Student: Which surface does this 67-residue minibinder cover on its target, a bacterial YbgC/FadM family acyl-CoA thioesterase?

Target sequence: MSSIGSNTNLTCYRVIYGDTDKMGVVYYANYLRWFEQGRSELLREMGTPYAAIEERGMHFPVAEVSCRYFKSARYDDLILIETRLTSVSRASLTFAYQIRREADATLLASGSTKHACIDNQGRISRIGIDLVRHWREHPEALMTR

Starting binder: DDDDDYDDDDRAFLARLKAVAASGDYARIEIYSEDGAPPPAAFGDGGVLVVRIITVTPQFAEWLLRQ

Modelled complex:
Amino acid sequence: MSSIGSNTNLTCYRVIYGDTDKMGVVYYANYLRWFEQGRSELLREMGTPYAAIEERGMHFPVAEVSCRYFKSARYDDLILIETRLTSVSRASLTFAYQIRREADATLLASGSTKHACIDNQGRISRIGIDLVRHWREHPEALMTR
Amino acid sequence: DDDDDYDDDDRAFLARLKAVAASGDYARIEIYSEDGAPPPAAFGDGGVLVVRIITVTPQFAEWLLRQ
């Protein structure tokens, strides 16, 4: 498994019939699920899997999504989901995504998600953001946690 | 430090979320083609389809409206 020790993850997925309409074209919503898969794996590699964050009472709900759709994915494509943590601010995390067909490197879709860090009462919380920022800056020291 | 640290991008972000919360719908969805044409029936041909979504959870919406 390639760990970049940085802000980027690459994950593969094989498209199945359940992802597609009757014409064999992947439903638009599945690209957003692929974004989620990518950022979940990125956070896991950083030592901060979603489950561990949620055990501390912190949540990173998606607040904004942007997705550009260039070319269709089809049944049995192998897709590469590249995810990068592009920004950590006082109020938010931002991830960027590129989805490519492995066979020919075609860019199928790109996009971003912006997340608020909130506590169980729905208030902006700095603790989760500070933890992610710290792991972003010190990946080797924090990956064993 | 914490209360004073929102930059302009954070303020704009929170303002967009507050506007959605105030609308009462908890979400705003935009779907369009970048070239101004109607969204294509077939994905990937004749243009770039763009989807933008803004959402807030009910608890976060309540906090936003109190700010």

Tutor: It covers an exposed strand edge, from the target's Ala63 to Tyr69, which pairs with the binder's second strand. Tyr28 lies toward one end, and a target patch including Ala91, Ala116 and Ile124 flanks the other, with Arg90, Lys114 and Arg126 nearby. All structures and binding effects here are computed, not measured.

Student: Do Y6M, L14F and L49F together raise predicted binding over the starting design?

Tutor: They don't; they lower it. Binder Phe14 reaches more of the target, adding Ala91 and Ala116, but Met6 loses the tyrosine's packing on target Arg90. Phe49 keeps its backbone pairing with target Tyr69 while losing Tyr28. These losses may outweigh the gain, and the start remains the running best.

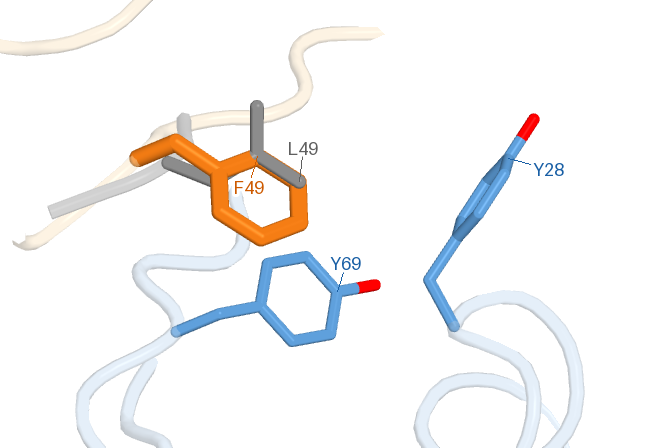
L49F beside target Tyr28 and Tyr69, with the old side chain gray, the new one orange and target residues blue. Each close-up shows one of several predicted models, with close polar atoms joined by dashes; only those that persist from model to model count as bonds in the text.

Student: Would D2Q, L17K and T57F leave binding unaffected?

Tutor: No, predicted binding drops sharply. Neutral Gln2 loses the salt bridge to target Arg126. Yet binder Lys17 gains one to target Glu64, and Phe57 packs on target Pro61, so the contacts don't explain so large a fall.

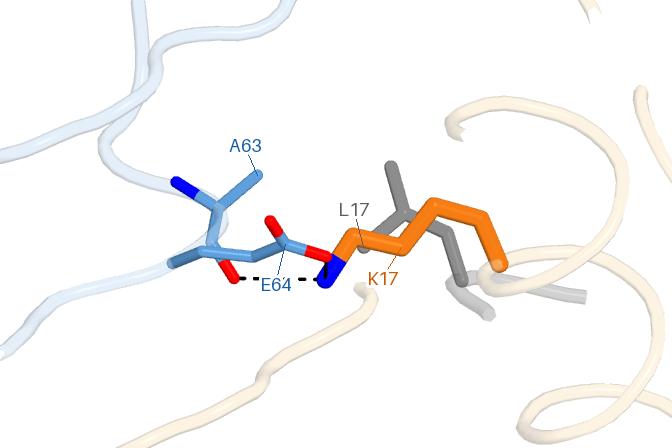
L17K with target Ala63 and Glu64.

Student: What do Y6A, V50I and V51H do to target engagement?

Tutor: They probably weaken it. Binder Ala6 is too short to cover target Arg90 and Ala91, and binder Asp5 loses its salt bridge to Arg126. Ile50 only grazes target Arg68. His51 adds a hydrogen bond to target Tyr69, apparently too little to compensate.

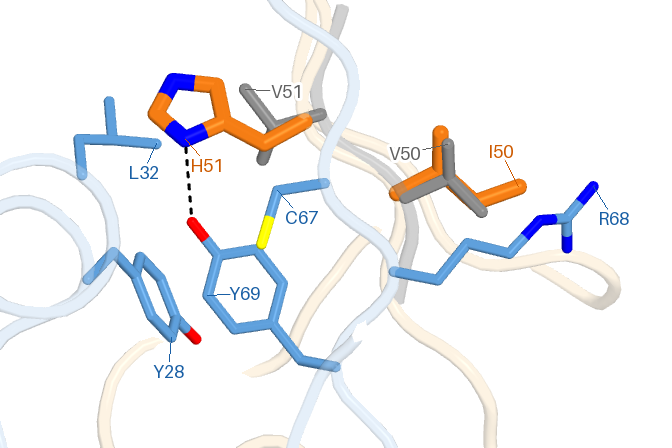
V51H and V50I with target Tyr28, Leu32, Cys67, Arg68 and Tyr69.

Student: Is the R16N, E34Q, F43Y, F60M variant predicted to strengthen or weaken binding?

Tutor: To weaken it. Neutral amides at binder positions 16 and 34 give up the salt bridges to target Glu64 and Arg68. Tyr43 loses target Tyr31 and the hydrogen bond to Ser72, while Met60 no longer reaches target Ile124. Any of these could contribute.

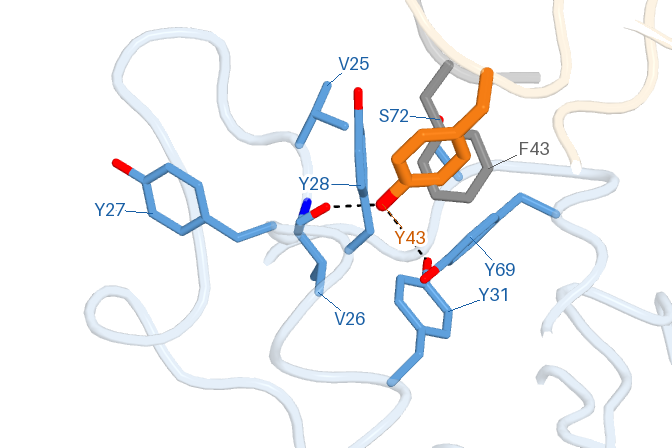
F43Y with target Tyr28, Tyr31, Tyr69, Ser72 and neighbours.

Student: How would you categorise D2E, D9R, V48M and I54M for affinity?

Tutor: As affinity-reducing, by prediction. Binder Glu2 keeps its charge but loses target Arg126, and the charge reversal at position 9 removes the salt bridge to target Lys114. Met48 gives up valine's packing on target Arg68 and Phe70, whereas Met54 still rests against target Glu64.

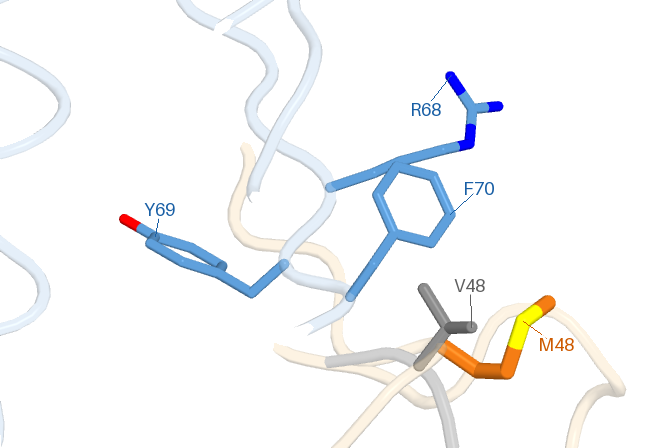
V48M with target Arg68, Tyr69 and Phe70.

Student: Suppose L17N, D25N, F43L and T55V were present. Would the binder be poorer?

Tutor: No, it is predicted to be about as good, so the running best is unchanged. Binder Asn17 trades packing on target Ala63 for a hydrogen bond to Glu64, and position 25 stays off the interface. Leu43 covers less than phenylalanine but keeps target Tyr28 and Tyr69. Val55 loses the hydrogen bond to target Val62 yet still pairs with Ala63, a backbone interaction that needs no hydroxyl.

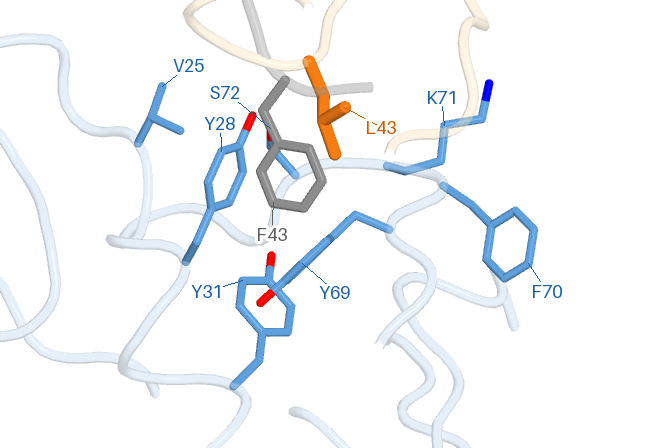
F43L with target Tyr28, Tyr31, Tyr69, Lys71, Ser72 and neighbours.

Student: Do D5S, L49T and F60Y raise binding?

Tutor: No, they are predicted to lower it. Binder Ser5 has no charge to offer target Arg126. The smaller, polar Thr49 keeps its backbone pairing but stops packing on target Tyr28 and Tyr69, and Tyr60 loses target Ile124. Strand pairing may need nonpolar packing alongside it.

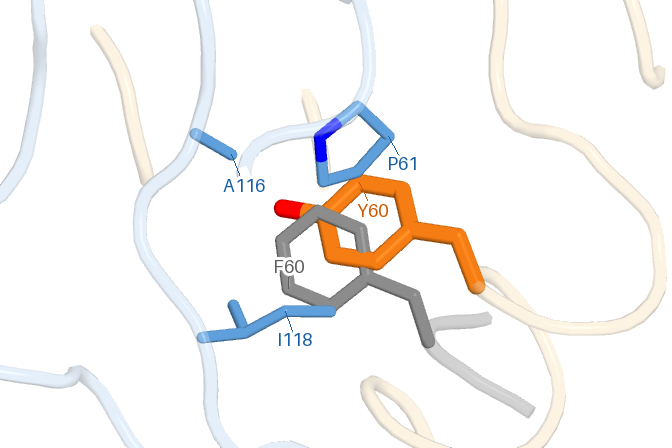
F60Y with target Pro61, Ala116 and Ile118, the old binder laid onto the new pose.

Student: Is it true that L14Y, V51W and F60T would make no difference?

Tutor: No, binding is expected to drop. The larger binder residues add contacts, Tyr14 with target Ala91 and Trp51 with target Tyr28 and Leu32. But little Thr60 gives up target Ala116 and Ile118, gaining a hydrogen bond to the Gly122 backbone. Binder Asp5, Tyr6 and Asp10 also lose contact with target Arg90, which suggests that the added bulk comes with a shifted fit.

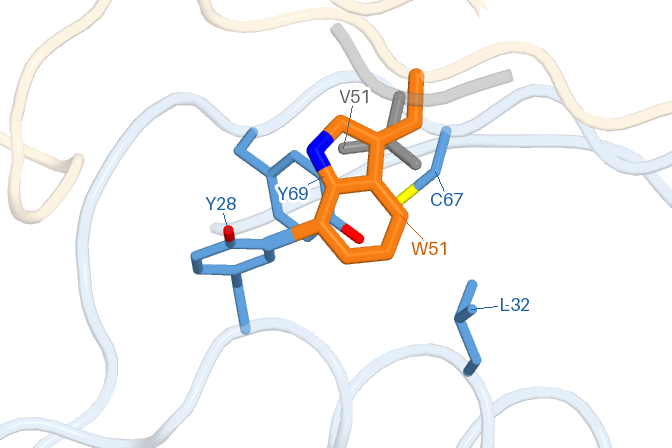
V51W with target Tyr28, Leu32, Cys67 and Tyr69.

Student: What do you predict for D1N, D5Q, E34R and F43Y?

Tutor: Probably weaker engagement. Binder Asn1 gains a hydrogen bond to target Arg90, but Gln5 and Arg34 lose the salt bridges to target Arg126 and Arg68. Tyr43 keeps only target Tyr28. Removing acids opposite these arginines is a plausible cost, though the tyrosine may share the blame.

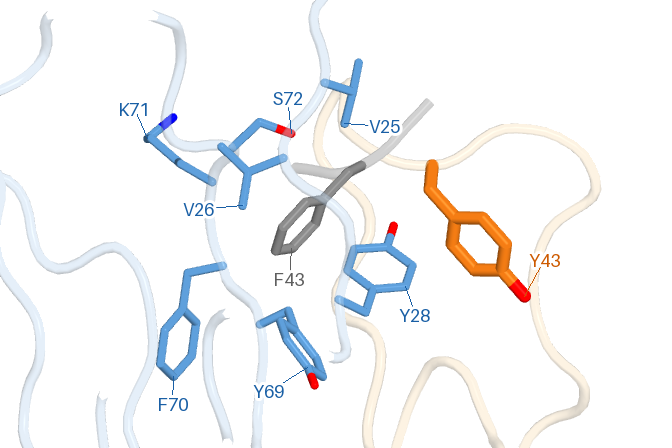
F43Y with target Tyr28, Tyr69, Lys71, Ser72 and neighbours.

Student: Would D5F, V50I and V51F strengthen or weaken binding?

Tutor: They are predicted to weaken it. Binder Phe5 loses the salt bridge to target Arg126 and hardly meets Arg90. Ile50 packs on target Arg68 as valine does, while Phe51 exchanges target Tyr69 for Leu32, keeping its backbone bond to Cys67.

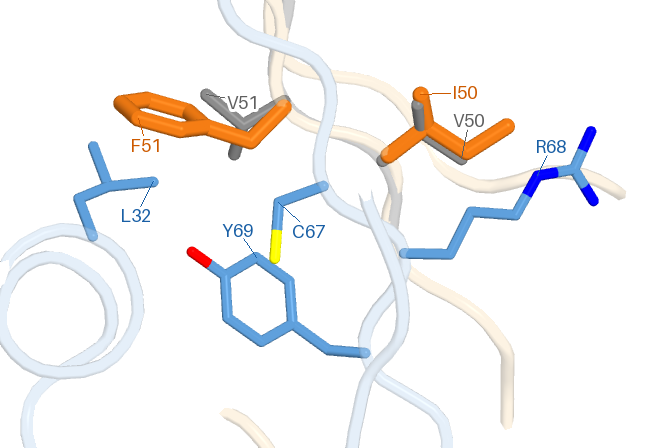
V51F and V50I with target Leu32, Cys67, Arg68 and Tyr69.

Student: Are L17N, S23T, T57P and Q59E together affinity-enhancing, reducing or neutral?

Tutor: Predicted to be enhancing, and this variant becomes the running best. Binder Pro57 packs on target Pro61 and Ala63, where threonine only brushes Ile118; its rigid ring may also steady the loop. Asn17 hydrogen-bonds to target Glu64, and binder Trp63 gains target Gly122. Thr23 makes no lasting contact, and Glu59 loses the hydrogen bond to target Asn120. Proline is a plausible contributor, but it isn't tested alone.

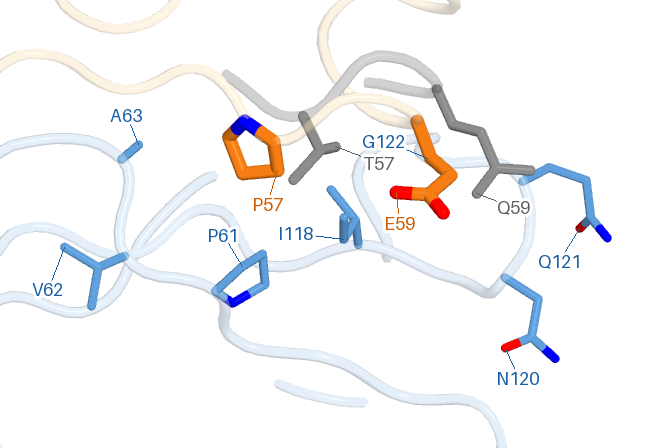
Q59E and T57P with target Pro61, Ala63, Ile118, Asn120 and neighbours.

Student: With D5E, R16D and I54V added to that design, would it be a poorer binder?

Tutor: Yes, a poorer one in the prediction. Binder Asp16 puts a negative charge beside target Glu64, replacing a salt bridge with likely repulsion. Asn17 loses its bond to that glutamate, and the shorter Val54 scarcely reaches it. Glu5 loses target Arg126, although binder Asp4 takes over that pairing.

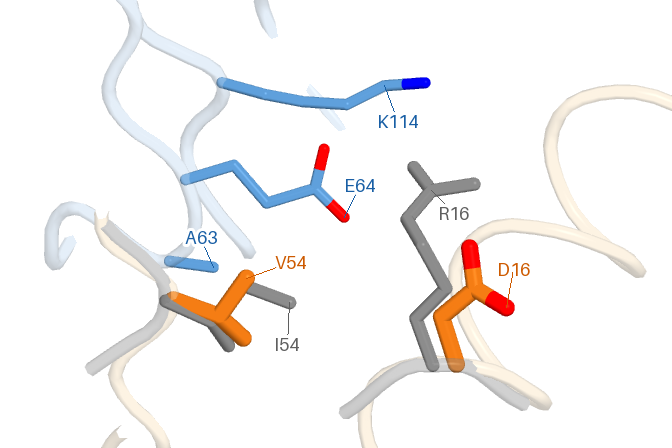
I54V and R16D with target Ala63, Glu64 and Lys114.

Student: Do R16H, A41V and E59T raise binding?

Tutor: They don't; predicted binding falls steeply. Binder His16 makes no salt bridge to target Glu64, and binder Phe13 and Asn17 lose that residue too. Positions 41 and 59 make at most glancing contact before and after. I suspect the loosening around Glu64, though it may not explain the whole fall.

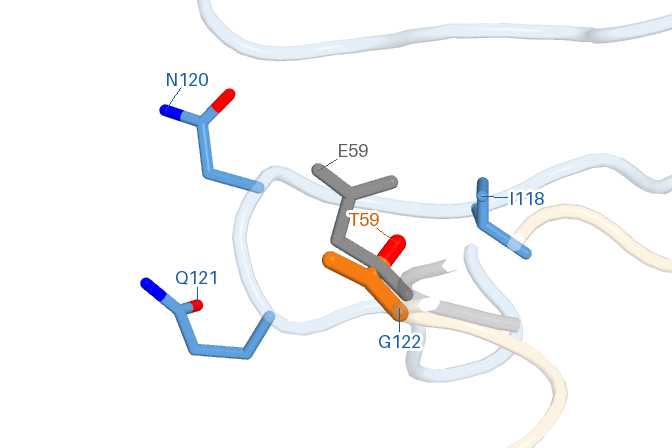
E59T with target Ile118, Asn120, Gln121 and Gly122.

Student: Would A27L, P40E and F43L leave binding unaffected?

Tutor: No, predicted binding rises, making this the running best. Binder Leu43 packs on target Tyr69, Phe70 and Lys71, giving up phenylalanine's contacts with Tyr28, Tyr31 and Ser72. Neither Leu27 nor Glu40 holds the target, though they might affect the binder's fold. Since F43L also appears in an earlier variant with no net change, the contacts don't settle the cause.

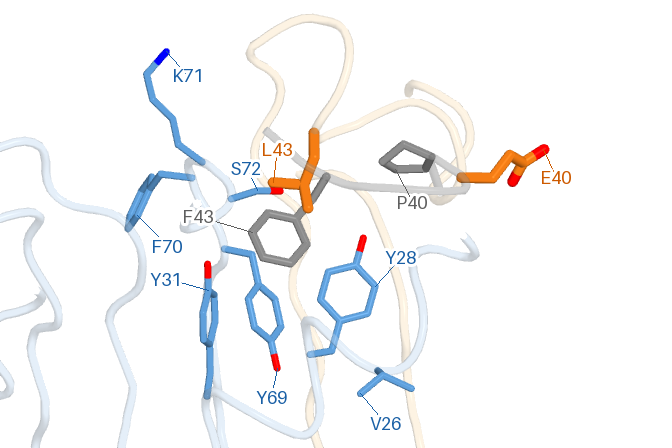
F43L and P40E with target Tyr28, Tyr69, Phe70, Lys71 and neighbours.

Student: What follows for engagement from Y6W, L14Y, V50A and V51H?

Tutor: Probably much weaker engagement. No reliable bound arrangement emerges, so the new contacts can't be read. In the running best, binder Tyr6 packs on target Arg90 and Ala91, Leu14 on Ile124, and Val51 on Tyr69, while Val50 grazes the strand. Disturbing these separate sites together may be too much.

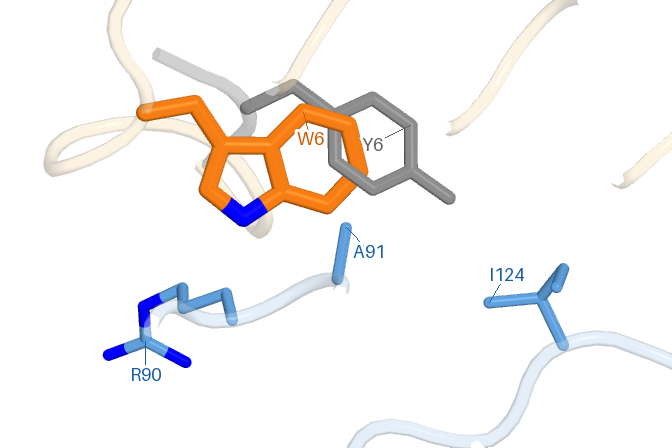
Y6W with target Arg90, Ala91 and Ile124.

Student: Is the G24E, A37L, T55E variant predicted to bind more strongly or more weakly?

Tutor: Neither; predicted binding stays about the same, and the running best stands. Binder positions 24 and 37 remain clear of the target. Glu55 loses threonine's packing on target Ala63 but keeps the backbone hydrogen bond to it.

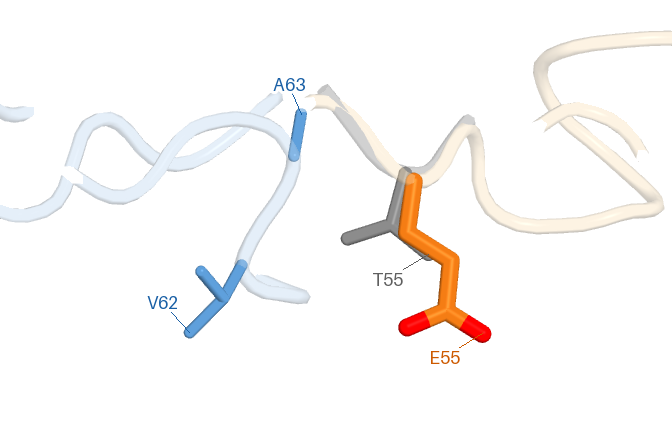
T55E with target Val62 and Ala63.

Student: And how would you categorise D4A, D7S and T55E?

Tutor: Affinity-neutral, as modelled. Binder Asp4 and Asp7 have no stable target partner in the running best, nor do their replacements. Glu55 again preserves the pairing with target Ala63, suggesting that the backbone matters more than the side chain there.

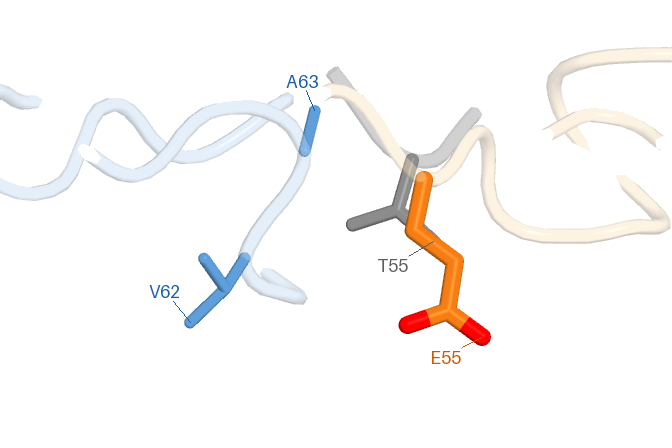
T55E beside target Val62 and Ala63.

Student: Which design comes out best overall?

Tutor: The one carrying L17N, S23T, T57P and Q59E, followed by A27L, P40E and F43L. Its interface is confidently modelled, and it is predicted to bind better than the start.

Final binder: DDDDDYDDDDRAFLARNKAVAATGDYLRIEIYSEDGAPPEAALGDGGVLVVRIITVPPEFAEWLLRQ

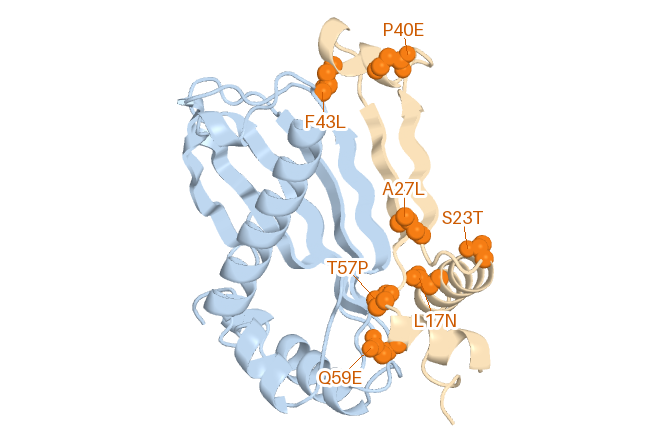
The whole final complex, with the target pale blue, the binder pale orange and side chains that differ from the start as orange spheres.

Student: What does this target want from a binder?

Tutor: The predictions favor a paired strand with nonpolar packing on its flanks, though grouped mutations leave each residue's share uncertain. Binder positions 49, 51, 53 and 55 bond through their backbones to target Tyr69, Cys67, Val65 and Ala63. Leu49 and Val51 suit the surface at target Tyr69, while position 55 tolerates valine or glutamate. Leucine at 43 and proline at 57 fit at either end.

They also favor keeping binder Tyr6 against target Arg90 and Ala91, Phe13 over Ala63 and Lys114, and Leu14, Phe60 and Trp63 around Ile124. Among polar groups, they favor Arg16 and Asn17 facing target Glu64, Glu34 facing Arg68, Asp5 near Arg90 and Arg126, and Asp10 bonding to the loop from Ser89 to Ala91.

The changes to avoid are those seen only in variants with weaker predicted binding: neutralising or reversing those salt bridges, replacing Asp5, Tyr6, Leu49 or Phe60, and putting aromatic rings at binder positions 14 or 51, even when they add contacts.